Engineer: The target is the cell division protein ZapA from Thermosipho: MIKKRFNINGRNYIVESDSDEKILDYIEKRIKELNEKYEELSSTDERFLVMLCELIEREYYLTEKINEILKRLNDLEERSLEDRSI

The starting minibinder is: SIREAVHKALEEIIQMENEVIKANEQKGYKEAPELMKKLQKVMGILAAGDLKKTIREAKKLIILIKKVHEENLKNGPKFKVN

Computed backbone of the complex, before any changes:
């Protein structure tokens, strides 16, 4: 278990994780970036909420992009078969 | 053209594979080598000029990328707050 300290809205949170140090360093960097981005929100709950929404939006984007690519490949496969059958 | 659309899809597949591999390696899973092997196979088929087979193998690759992405989302590091 590795301990990390995250500062969000002036508060320190101690988090323990079984992740490796490389992953925790990345998480620390992203939390710092998001905390600075939303510094105008003085409410800790509001800042956490918008930080969470941004992270979820990224997950949504990746999921939707992968699905879009698959749909396009299915369409391309169908088109290639139709062209050859004429 | 279909060839141009295939090339564009492959560029996007490469981008998605890179994102998924990065997350996969951070979780200690060993699926990254299989993703890279399948990409190498698809690029070889494209270079040989077999467009229909390229599309089929690209579909297999993006399906595997999707599987690994979903695994990455389900299984993350566990955190304990003090």
């Amino acid at each position: 278990m590795i301990k990390k300290r995250f500062n969000i809205n002036g508060r320190n949170y101690i988090v323990e994780s079984d992740s490796d140090e490389k992953i925790l360093d990345y998480i620390e960097k992203r939390i710092k970036e998001l905390n600075e981005k939303y510094e105008e929100l003085s409410s800790t709950d509001e800042r956490f909420l918008v930080m969470l929404c941004e992270l979820i939006e990224r997950e949504y984007y990746l999921t939707e992009k992968i699905n879009e690519i698959l749909k396009r490949l299915n369409d391309l496969e169908e088109r290639s078969l139709e062209d050859r059958s004429i | 053209s279909i060839r141009e659309a295939v090339h564009k899809a492959l560029e996007e597949i490469i981008q998605m594979e890179n994102e998924v591999i990065k997350a996969n390696e951070q979780k200690g899973y060993k699926e990254a080598p299989e993703l890279m092997k399948k990409l190498q196979k698809v690029m070889g088929i494209l270079a040989a000029g077999d467009l229909k087979k390229t599309i089929r193998e690209a579909k297999k690759l993006i399906i595997l990328i999707k599987k690994v992405h979903e695994e990455n989302l389900k299984n993350g590091p566990k955190f304990k707050v003090n």

Analyst: All structures and binding effects here are computed estimates that still await experimental confirmation.

Engineer: Say we mutate the binder from V to I at position 20, I to F at 63 and L to G at 73. Gain, loss or no real change?

Analyst: A predicted loss, so the starting design remains the lead. F63 keeps the contact with target L70, and I20 finds no steady partner. G73 gives up target E59, and glycine may also loosen that helix, though no mutation is tested alone.

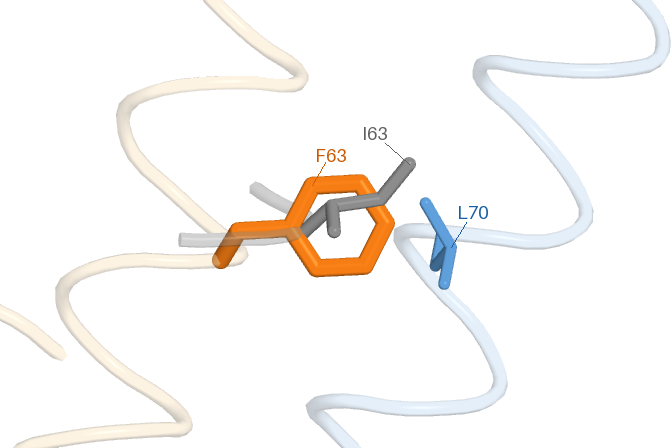
Binder I to F at position 63 beside target L70, with the old side chain gray, the new one orange and target residues blue. Here and below, any dashes link polar atoms that lie close in one sampled model; a bond that most other predictions lack is treated as absent in the text.

Engineer: Where does I to R at position 13 land relative to the current lead?

Analyst: Below it in predicted binding. Arginine still lies against target I69 but gains no salt bridge, while binder E12 and M16 lose packing nearby.

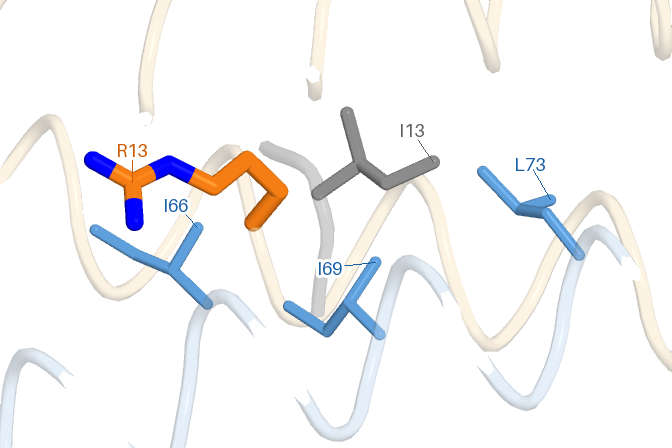
I to R at position 13, with target I66, I69 and L73.

Engineer: Would A to E at position 9 and E to Q at 17 leave binding unaffected?

Analyst: Essentially yes, as modelled, so the lead stays. E9 forms a salt bridge with target R72, but binder E12 loses its bridge to target K65, perhaps cancelling the benefit. Position 17 has no steady contact either way.

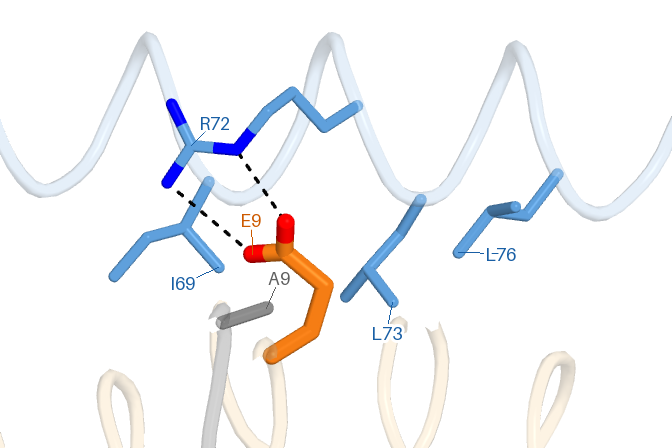
A to E at position 9, with target I69, R72, L73 and L76.

Engineer: Is combining A to E at position 9, I to R at 13 and Y to W at 29 likely to be harmful?

Analyst: No, it is predicted to help, and this becomes the current lead. E9 pairs with target R72, while R13 leaves target I69 to bridge to E68 and lie along R72 and L73. W29 has no steady contact. Since R13 hurt alone, its value seems to depend on the accompanying mutations.

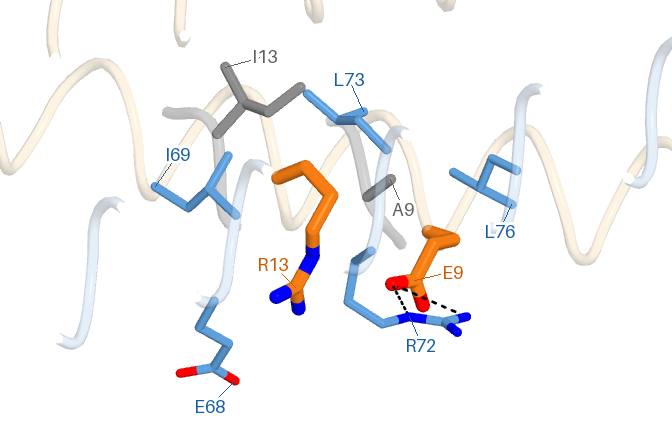
The mutations at positions 9 and 13, with the old binder overlaid on the new pose, near target E68, R72 and L73.

Engineer: How does R to Y at position 13 with Q to E at 26 stack up?

Analyst: Far behind in predicted binding. Y13 loses the bridge to target E68 and only grazes I69, while E26 drops glutamine's contact with target Y26. Either could be responsible.

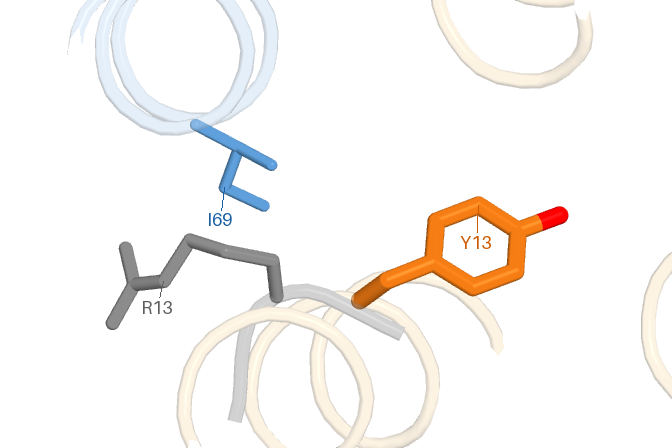
R to Y at position 13 near target I69, with the old binder overlaid on the new pose.

Engineer: Say we try E to Q at position 17 and I to A at 62. Gain, loss or no real change?

Analyst: A predicted gain, and both join the lead. Q17 rests on target I69, as glutamate did. On the binder's third helix, I62 touched target I66, I69, L70 and L73, whereas alanine keeps only L70. Binder R13 also loses its bridge. The contacts don't explain this gain, though a smaller residue might let the helices settle better.

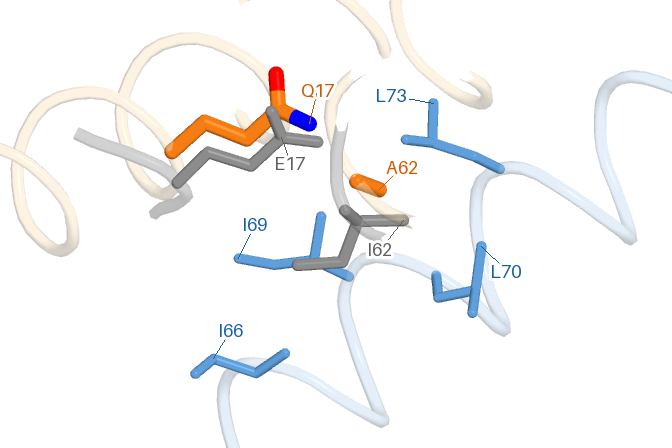
E to Q at position 17 and I to A at 62, with target I66, I69, L70 and L73.

Engineer: Where does N to V at position 24 with Q to L at 26 land?

Analyst: Below the lead, by prediction. V24 only brushes target L62, like asparagine, and L26 largely loses target Y26. The added hydrophobic groups apparently find little to cover.

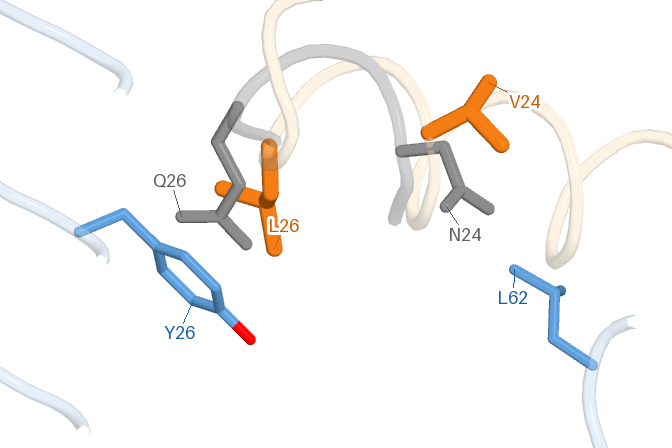
N to V at position 24 and Q to L at 26, with target Y26 and L62.

Engineer: Would R to I at position 13 and H to Y at 69 leave binding unaffected?

Analyst: No, predicted binding drops sharply. I13 returns to target I69, abandoning R72 and L73. Y69 keeps target L62 but loses histidine's hydrogen bond to T63 and its packing against I66. The blame can't be divided.

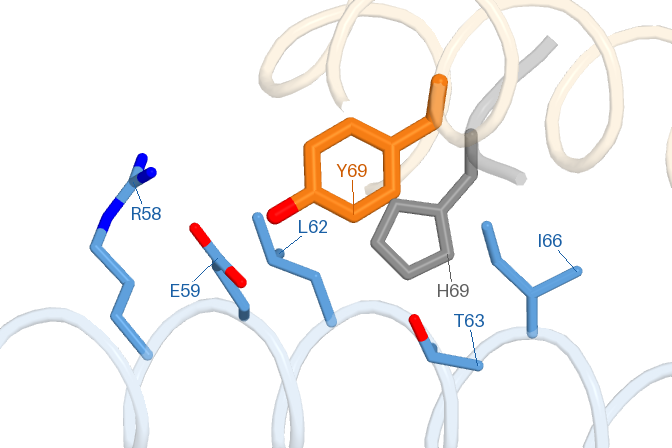
H to Y at position 69, with target E59, L62, T63 and I66.

Engineer: Is I to L at position 2, with E to Q at 9 and A to S at 62, likely to be harmful?

Analyst: Yes, the predicted loss is large, and the binder shifts. L2 trades target I86 for S85. Neutral Q9 loses the bridge to target R72 and hydrogen-bonds to S80, while polar S62 leaves hydrophobic target L70 for E77. The new hydrogen bonds seem not to compensate.

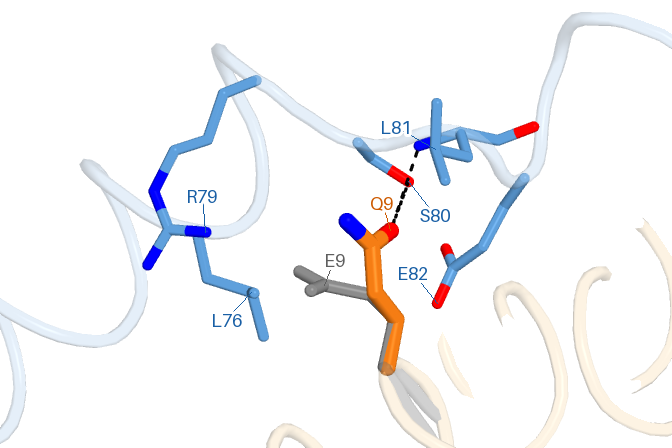
E to Q at position 9 near target L76, S80 and L81, with the old binder overlaid on the new pose.

Engineer: How does R to K at position 13 stack up?

Analyst: Roughly level in predicted binding, so R13 stays. Lysine still lies against target R72 but loses L73, suggesting that either long, positive side chain serves here.

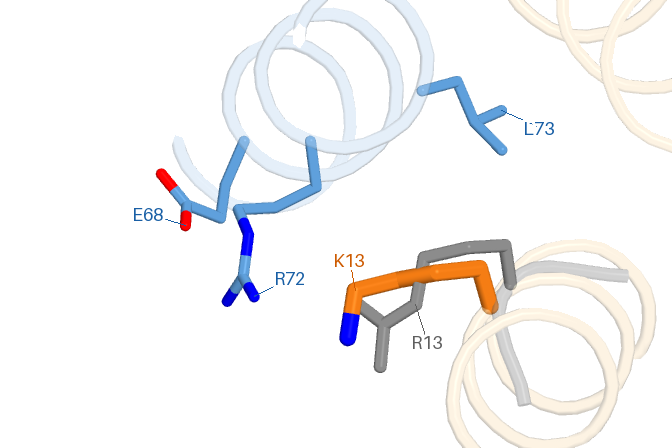
R to K at position 13, with target E68, R72 and L73.

Engineer: Say we put in N to F at position 24. Gain, loss or no real change?

Analyst: A predicted gain, making this the current lead. Asparagine barely reached target L62, whereas the ring packs against I66, plausibly covering hydrophobic surface that the earlier valine missed. Binder K27 and H69 now both engage target E59, and W29 reaches target I23.

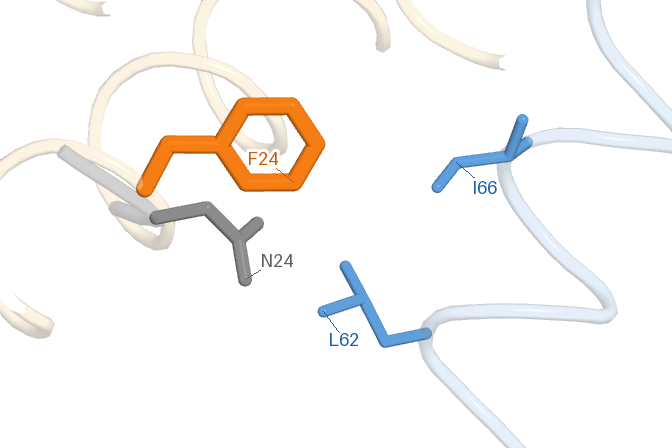
N to F at position 24, with target L62 and I66.

Engineer: Where does F to G at position 24, with K to M at 52 and K to D at 59, land?

Analyst: Far below the lead in predicted binding, with a shifted pose. G24 nearly loses target I66, and M52 leaves target S80 and I86. K59 had a hydrogen bond to target N74 and a salt bridge to E77; aspartate instead puts like charges together. All three may contribute.

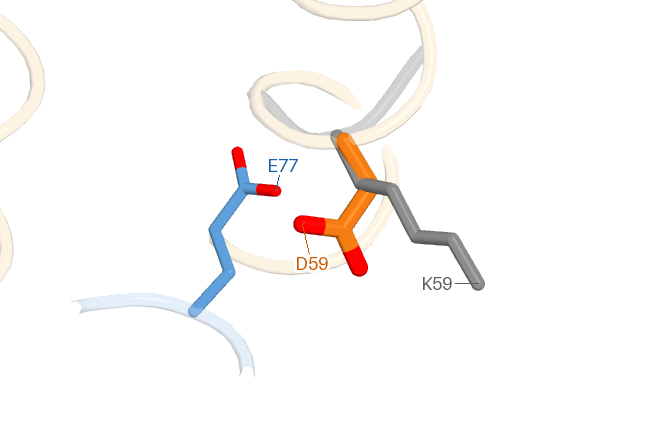
K to D at position 59 near target E77, with the old binder overlaid on the new pose.

Engineer: Would I to Y at position 55 leave binding unaffected?

Analyst: No, it is expected to fall steeply. Isoleucine nestled against target L76 and E77, while tyrosine only skims E82 and the binder shifts. The ring is probably too bulky for that spot.

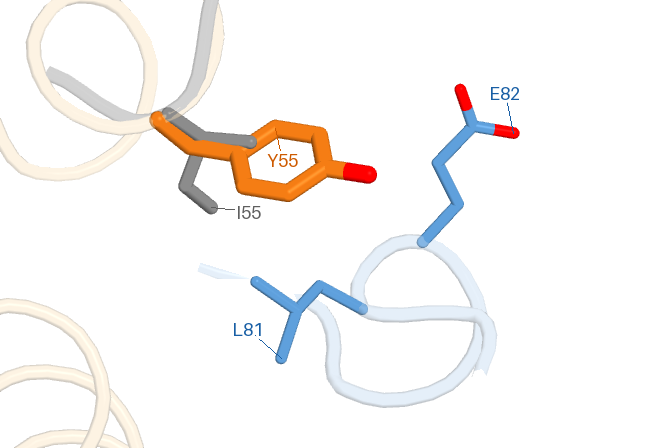
I to Y at position 55 near target L81 and E82, with the old binder overlaid on the new pose.

Engineer: Is V to I at position 81 likely to be harmful?

Analyst: No, it is predicted to be neutral, and V81 stays. On the binder's strand, both residues make only glancing contact with target I14 and V15.

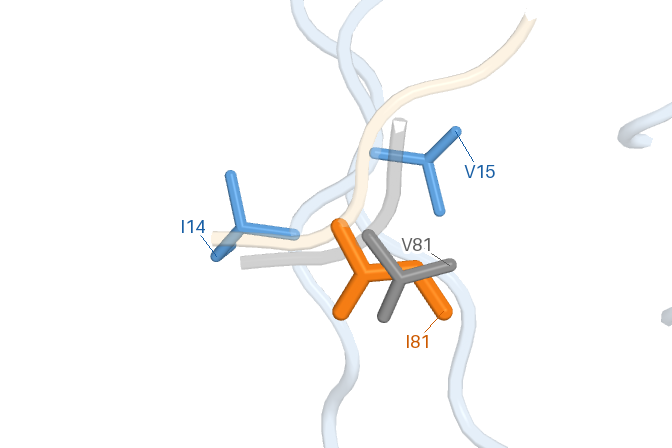
V to I at position 81, with target I14 and V15.

Engineer: How does K to L at position 52, with A to V at 62 and I to Q at 65, stack up?

Analyst: Far behind, as modelled. L52 swaps target S80 and I86 for L81. V62 adds target I69 and L73, but polar Q65 nearly loses target I66, and binder F24 loses it too. Extra contacts at one position don't guarantee a better overall fit.

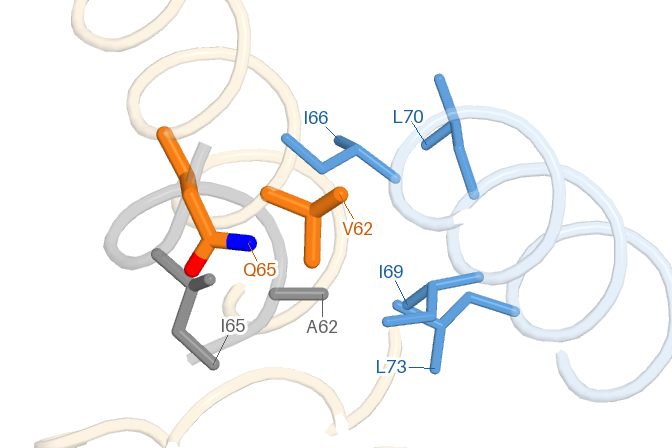
A to V at position 62 and I to Q at 65, with target I66, I69, L70 and L73.

Engineer: Say we make K to L at position 27, K to D at 52 and I to R at 55. Gain, loss or no real change?

Analyst: A large predicted loss, and the pose moves. L27 touches target L62 but forfeits the bridge to E59, and D52 has no steady partner. R55 leaves target L76 and E77, hydrogen-bonding to S80 near the like charge of R84. Their effects can't be separated.

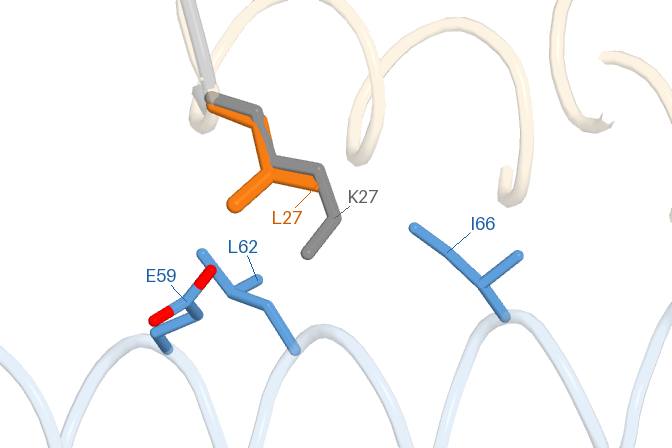
K to L at position 27 near target E59, L62 and I66, with the old binder overlaid on the new pose.

Engineer: Which design is best overall?

Analyst: The one carrying E9, R13, Q17, F24, W29 and A62, predicted to bind far better than the start: SIREAVHKELEERIQMQNEVIKAFEQKGWKEAPELMKKLQKVMGILAAGDLKKTIREAKKLAILIKKVHEENLKNGPKFKVN

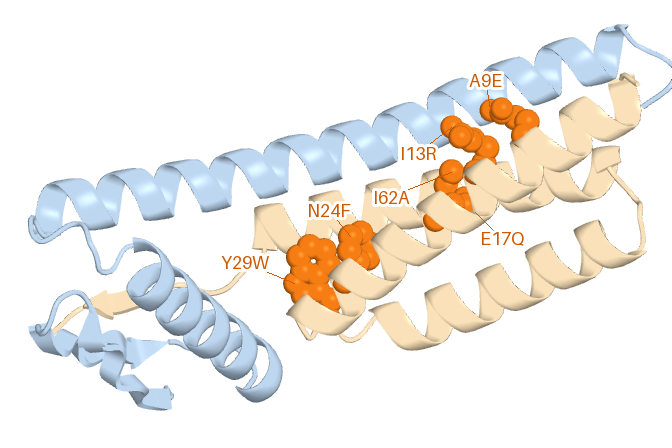
The final complex, with the target pale blue, the binder pale orange and the mutated side chains as orange spheres.

Engineer: What does this target want from a binder?

Analyst: The predictions favor hydrophobic cover along the target's helix from I66 to L76, including a large ring at binder position 24 and isoleucines at 55 and 65. Alanine suits binder position 62, although it was never tested alone. Around that core, the best design pairs binder E9 with target R72, K27 with target E59 and K59 with target E77, and keeps a long, positive residue at 13 alongside E9. Binder K52 rests against target S80 and I86, and H69 hydrogen-bonds to target E59. Binder residues 78 to 82 pair with the target's strand from I14 to S17, with F79 supplying packing.

The clearest thing to avoid is a bulky ring at binder position 55. Reversing the charge at 59, replacing K52 and putting polar residues at 62 or 65 also look unfavorable, though only as parts of combined mutations.